Side-chain recognition between a minibinder and a bacterial single-stranded DNA-binding protein

The target is a bacterial single-stranded DNA-binding protein: MYQKIQIIGHLGNDPQMRYTSTGSAVCNFSVAVNRKYTNSKGEIVKETAWFRVATWGKLAENCNQYLRKGRQVFVEGRLVPDPNTGGPRVYQRNDGTFGASFEVNAITVKFLDNSKASSTNVADEAGDIPAGIIEEDIPF

The starting design is a helical minibinder of 64 residues: SSAAAGLFTEEELRWWLRAARTMLPDLRQNPGDPDNREMIRELEAIIPEFEALLEEYERRRRAQ

Folding the sequences together gives this model.
């Protein structure tokens, strides 16, 4: 049995790292994957796919050290299905609306920004931090 | 702060534990990869710790 996902996107929030009592590191962050296309009616459509990324051990420490909100990453990992549905996790917000969360166990994370001055070159071709990415908009 | 407030919430434990339990079998299909072996060791340490913490939350809830 096999499944794997690869995404390129921007962090929606700073990494959130914790250490367990045995000293193992865990770190999670959200990644927004944006695309824009023209539909059959000639309208410009903007889509955002949100992923919650889990990282473990040394990878978690590296992610926490080098990543910040808005940074561009490549993530390779495995989807974490909802055990009841086999799909993305569905949850209800306090205001009664529903959200869904694609969740990923990271195997590889590559930092695609040239960090400092060069980060604008890669993100600026598509804009800076994608419009509408704020922590309140993170679905989870 | 309290141990529960300073560690993981029950919701966080469920999230992390589900992620760990999903990942571990996949890594074990290629245990010869050194990166997989390292992550297997980490997940094998993390899972029983999170299970114990979650059991403690459930135990406290039943006692109330």
């Amino acid at each position: 049995m096999y499944q794997k996902i690869q995404i390129i996107g921007h962090l929606g929030n700073d990494p959130q790292m914790r250490y367990t009592s045995t000293g193992s590191a865990v770190c999670n962050f959200s990644v927004a994957v944006n695309r824009k296309y023209t539909n059959s009616k000639g309208e410009i459509v903007k889509e955002t796919a949100w992923f919650r990324v889990a990282t473990w051990g040394k990878l978690a420490e590296n992610c926490n050290q080098y990543l910040r909100k808005g940074r561009q990453v490549f993530v390779e990992g495995r989807l974490v299905p909802d055990p009841n549905t086999g799909g993305p996790r569905v949850y209800q917000r306090n205001d009664g609306t529903f959200g869904a969360s694609f969740e990923v166990n990271a195997i590889t994370v590559k930092f695609l920004d040239n960090s400092k001055a060069s980060s604008t070159n890669v993100a600026d071709e598509a804009g800076d931090i994608p419009a509408g990415i704020i922590e309140e908009d993170i679905p989870f | 702060s309290s141990a529960a407030a300073g560690l993981f919430t029950e919701e966080e434990l469920r999230w992390w534990l589900r992620a760990a339990r999903t990942m571990l079998p996949d890594l074990r299909q290629n245990p010869g990869d050194p990166d997989n072996r390292e992550m297997i060791r980490e997940l094998e340490a993390i899972i029983p710790e999170f299970e114990a913490l979650l059991e403690e939350y459930e135990r406290r809830r039943r006692a109330q």

The site consists mostly of target strands and their adjoining loops. From the binder's second helix, W15 and W16 lie across a surface that includes target V26, N28, R52, A54 and W56. The third helix also meets target W56 and extends to T20 and S21, while salt bridges form with target R18, R78, R89 and E103. All structures and binding outcomes described here come from computation, not from experiment. Each candidate is compared with the parent sequence, the best design up to that point.

1. The replacement A19→M, in the second helix, is computed to be favorable. Alanine touches target W56 and makes a backbone hydrogen bond to N105. Methionine keeps both and also packs against target A54, V80, E103, V104 and N105, suggesting that its flexible, nonpolar chain fills space that alanine leaves empty. This candidate becomes the parent sequence.

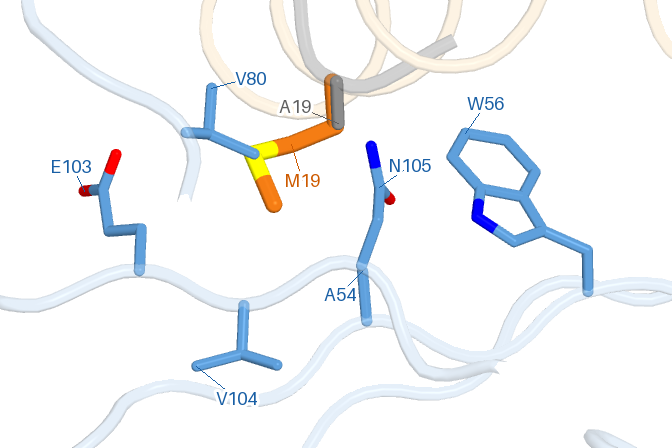
A19→M, with the old side chain gray, the new one orange, and target A54, W56, V80, E103, V104 and N105 blue. Each close-up shows one of several predicted models, with close polar atoms joined by dashes; the discussion ignores those that don't recur across predictions.

2. With M39→F and L43→F in the third helix, the modelled interaction gets weaker. Both original residues rest against target W56; F43 still does, but F39 only grazes it. Two rigid rings may fit this tryptophan less well than aliphatic chains, and neither is kept.

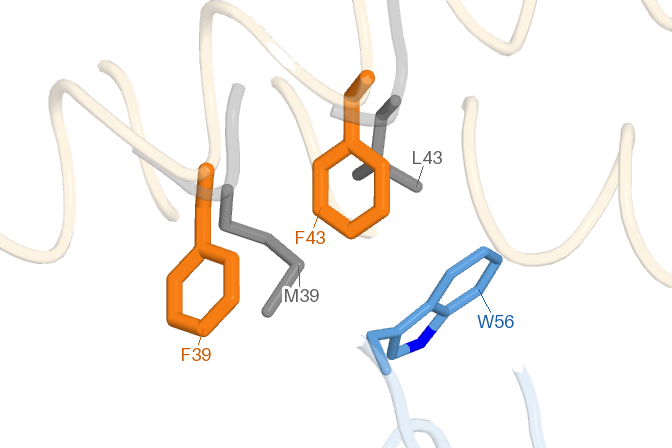
M39→F and L43→F beside target W56.

3. Combining Q29→E and E49→R gives a far poorer predicted binder, which is set aside. Binder E49 lies against target T20 and hydrogen-bonds to the side chain and backbone of S21, whereas arginine scarcely reaches S21. Position 29 loses only a glancing contact with target M1, so the missing hydrogen-bond acceptor at 49 is the likelier cause.

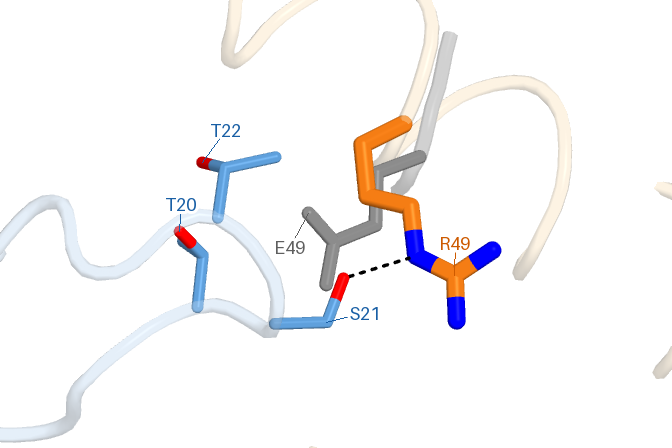
E49→R with target T20, S21 and T22.

4. W16→D is predicted to be strongly deleterious. The tryptophan spans target V26, C27, N28, A54 and W56. Aspartate instead forms a salt bridge with target R18 and a hydrogen bond to N28, but these apparently cannot repay the loss of broad aromatic packing. W16 stays.

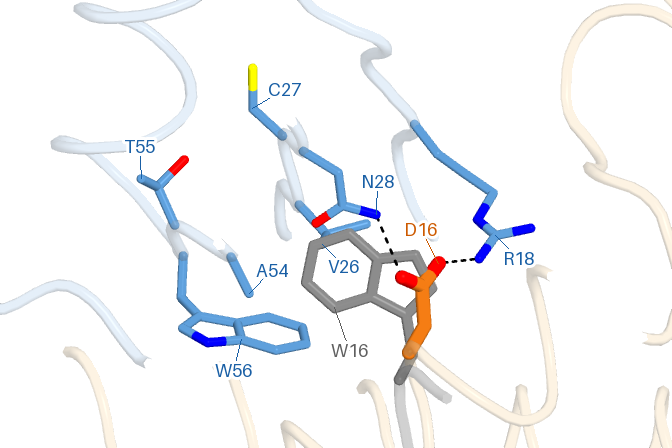
W16→D among target R18, V26, C27, N28, A54 and W56.

5. The candidate bearing A20→G and D26→Y, both in the second helix, is expected to be a stronger binder. Tyrosine gives up a salt bridge with target R78 but packs against both R78 and I107, while glycine largely withdraws from target W56. Binder E42 and E49 also gain hydrogen bonds. The credit cannot be divided, and both replacements enter the parent sequence.

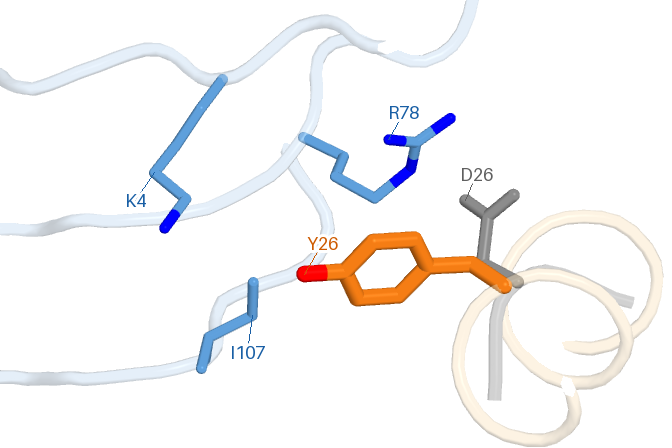
D26→Y with target K4, R78 and I107.

6. G6→A, in the first helix, is predicted to be neutral. Glycine only brushes target Y19 and alanine makes no lasting contact, so little seems to be at stake here. The parent sequence is unchanged.

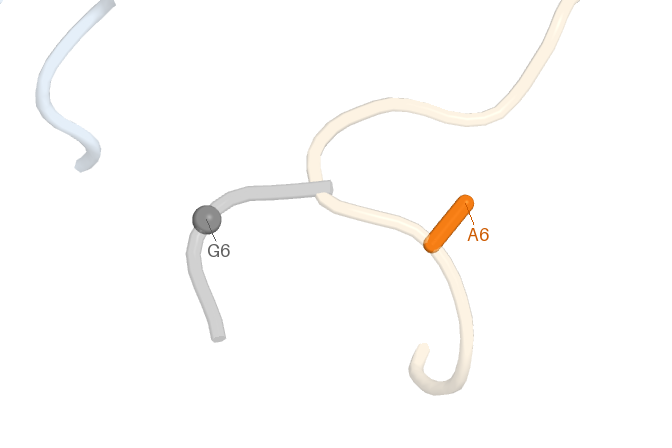
G6→A, with the old binder laid onto the new pose and no target residue close enough to draw.

7. F50→Y, in the third helix, is computed to be unfavorable and is dropped. Either ring lies against target T20 and V26. Elsewhere, binder F8 leaves target V26, and binder E49 loses hydrogen bonds to target T20 and T22. Those bonds also disappear in the first candidate, however, so the contacts do not clearly explain the hydroxyl's cost.

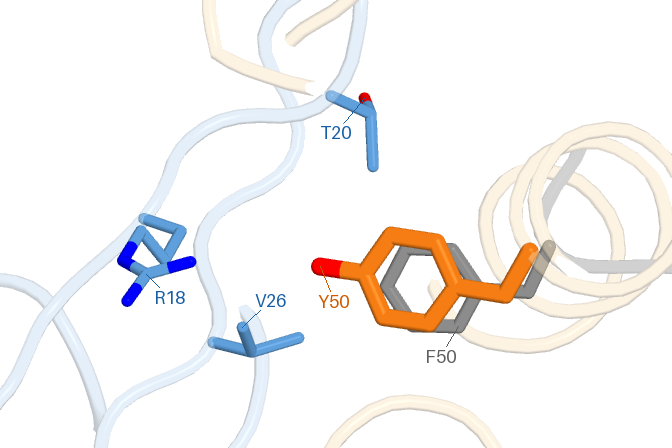
F50→Y near target R18, T20 and V26.

8. Together, A3→Q, L7→Q and Y26→E leave the modelled interaction about the same, and none is retained. Positions 3 and 7 make little or no contact in either form. Glutamate at 26 loses target I107 but restores the salt bridge with R78. Charge pairing and aromatic packing may thus be comparable here, which cautions against crediting tyrosine alone for the earlier gain.

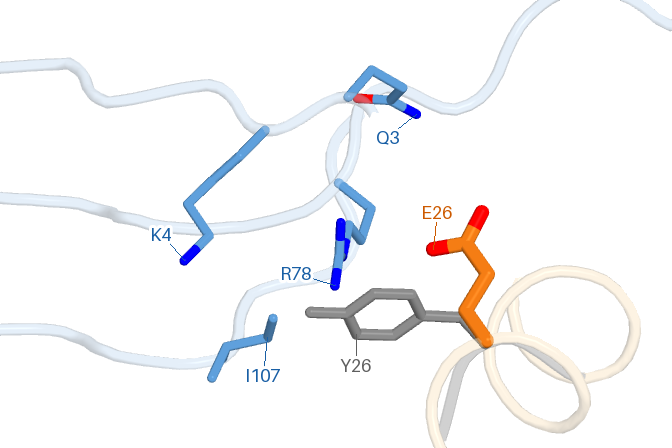
Y26→E with target Q3, K4, R78 and I107.

9. The pair A3→N and R18→Y is predicted to be neutral and is not adopted. Position 3 remains off the interface. Binder R18 pairs with target E103 but sits near the like charge of R89; tyrosine instead packs against target V80 and P83 and hydrogen-bonds to the P81 backbone. The two arrangements appear to be of similar value.

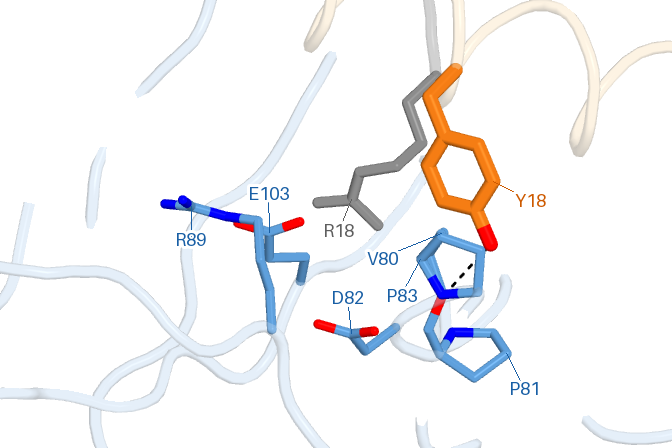
Binder R18→Y among target V80, P81, P83, R89 and E103.

10. Q29→E alone makes no appreciable difference to predicted binding, and the parent sequence stands. Neither residue holds a contact with the target. Although the background has changed, this strengthens the case that E49→R causes the large loss in the third candidate.

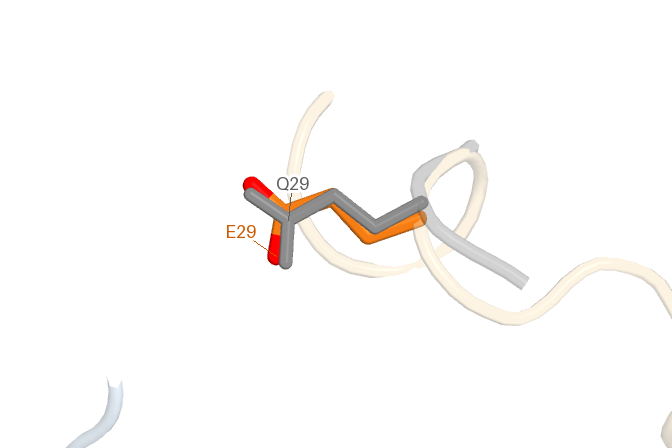
Q29→E, with no target residue near enough to draw.

11. L27→A, E42→L and A52→G together yield a better predicted binder, and all are carried forward. Positions 27 and 52 make no persistent target contact before or after. At 42, leucine trades contact with target G57, including a backbone hydrogen bond, for packing against W56. Added nonpolar cover for that tryptophan is a plausible explanation, although the leucine is not tested alone.

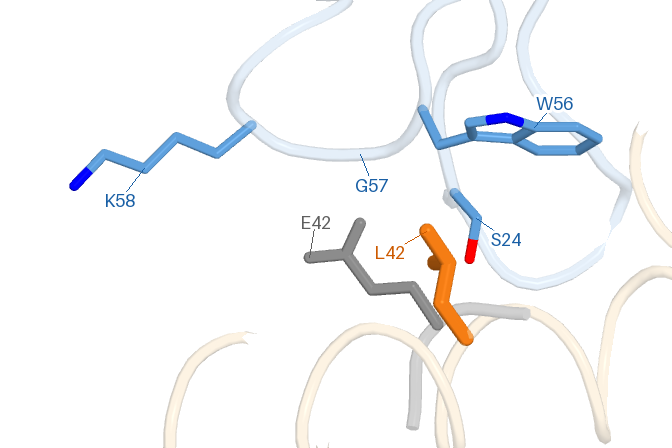
E42→L with target S24, W56, G57 and K58.

12. With A4→M and L7→K, the modelled interaction is essentially unchanged, so neither is kept. Position 4 stays clear of the target. Position 7 hydrogen-bonds to target R18 through its own backbone, which probably explains why lysine can stand in for leucine.

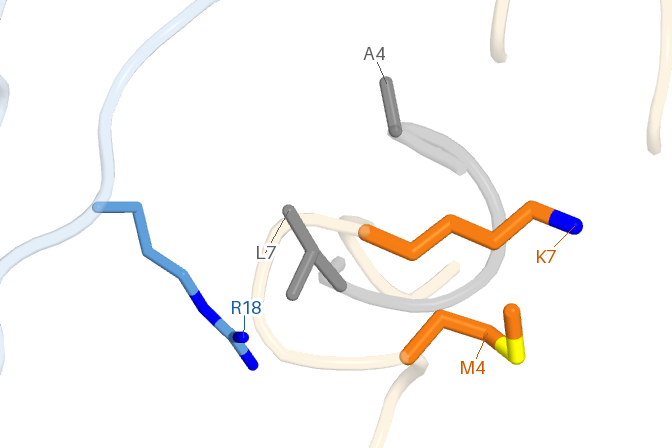
L7→K and A4→M, shown with target R18.

13. On its own, A4→M is predicted to be neutral. Neither alanine nor methionine settles against the target, so the added nonpolar bulk has no evident partner. The parent sequence keeps A4.

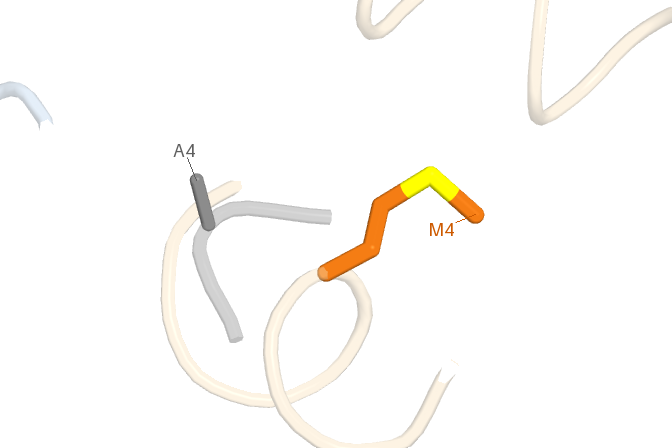
A4→M, with no target residue within drawing distance.

14. The combination of M19→S and M39→F is computed to be highly unfavorable and is discarded. F39 still packs against target W56, but serine at 19 only skims W56, V80 and N105, losing methionine's extensive packing and its backbone hydrogen bond. Binder T22 also loses its bond to target N105. Taken with the first candidate, this points to position 19, though F39 may contribute.

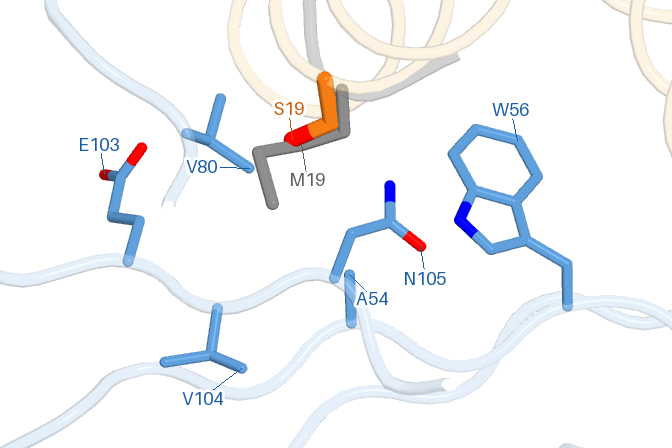
M19→S among target A54, W56, V80, E103, V104 and N105.

15. L43→F alone produces a far poorer predicted binder, so leucine remains. Both side chains touch target W56, but with phenylalanine, binder M19 loses target V104 and N105, and binder Y26 loses target I107. The larger ring may prevent the second helix from seating fully. A poor fit at 43 would also agree with the milder loss in the second candidate.

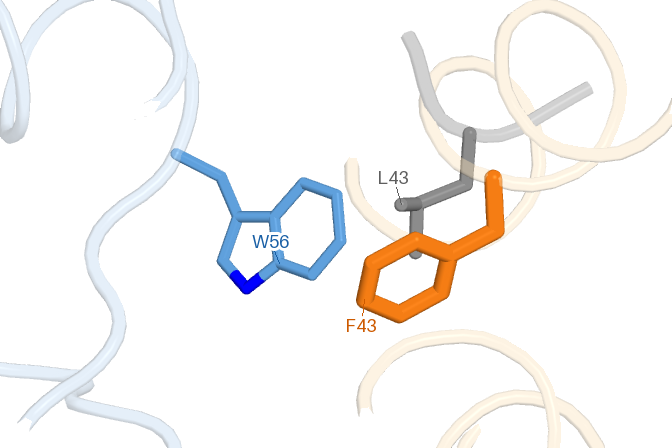
L43→F beside target W56.

16. The candidate with L7→F, F8→Y and W15→A is expected to be a much weaker binder and is not retained. In the parent sequence, W15 covers target N28, R52, A54 and E103 and hydrogen-bonds to E103, while binder F8 rests on target R18 and V26. The variant cannot be placed reliably, so its contacts are unknown. Removal of the tryptophan is the most plausible cause, but the replacements are not separated.

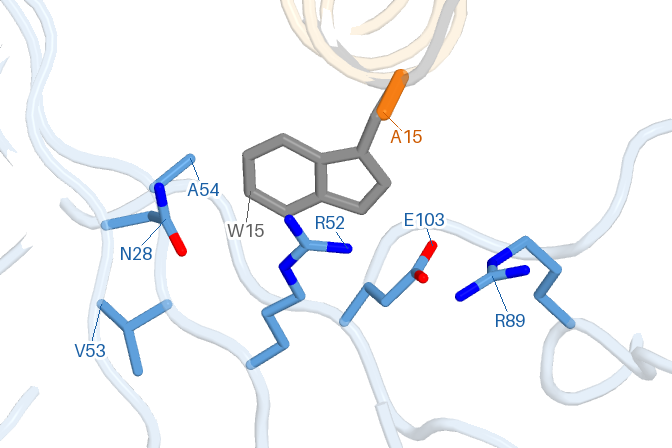
W15→A, with the variant laid onto the earlier design's pose, among target N28, R52, V53, A54, R89 and E103.

The best design overall is the eleventh candidate: SSAAAGLFTEEELRWWLRMGRTMLPYARQNPGDPDNREMIRLLEAIIPEFEGLLEEYERRRRAQ

It carries A19→M, A20→G, D26→Y, L27→A, E42→L and A52→G. It is a far better predicted binder than the starting design, and its interface is modelled with confidence.

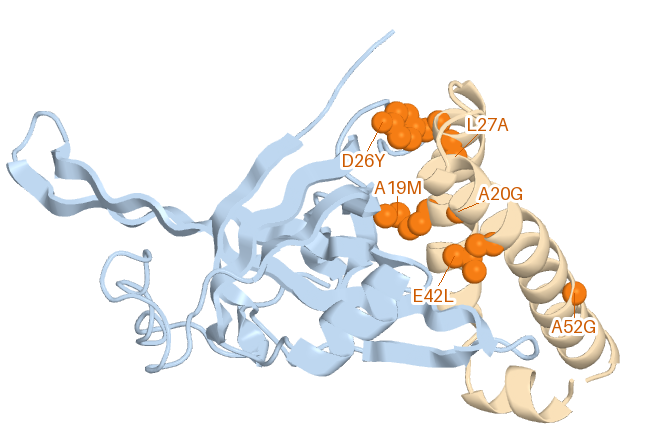
The final complex, with the target pale blue, the binder pale orange, and side chains that differ from the start as orange spheres.

Against this target, the predictions favor a largely nonpolar core on the binder's second helix: tryptophans at 15 and 16 across the strands, and a long, flexible methionine at 19 reaching from target W56 to N105. On the third helix they favor aliphatic residues at 39, 42, 43 and 46 around target W56, and a hydrogen-bond acceptor such as glutamate at 49 for target S21. Binder positions 18 and 26 appear to accept either tyrosine or a charge complementary to target E103 and R78, respectively, while positions 3, 4, 6 and 7 tolerate several changes.

The predictions argue against aspartate at binder position 16, phenylalanine at 43 and tyrosine at 50. Less directly, since the evidence comes from combined replacements, they also disfavor alanine at 15, serine at 19 and arginine at 49.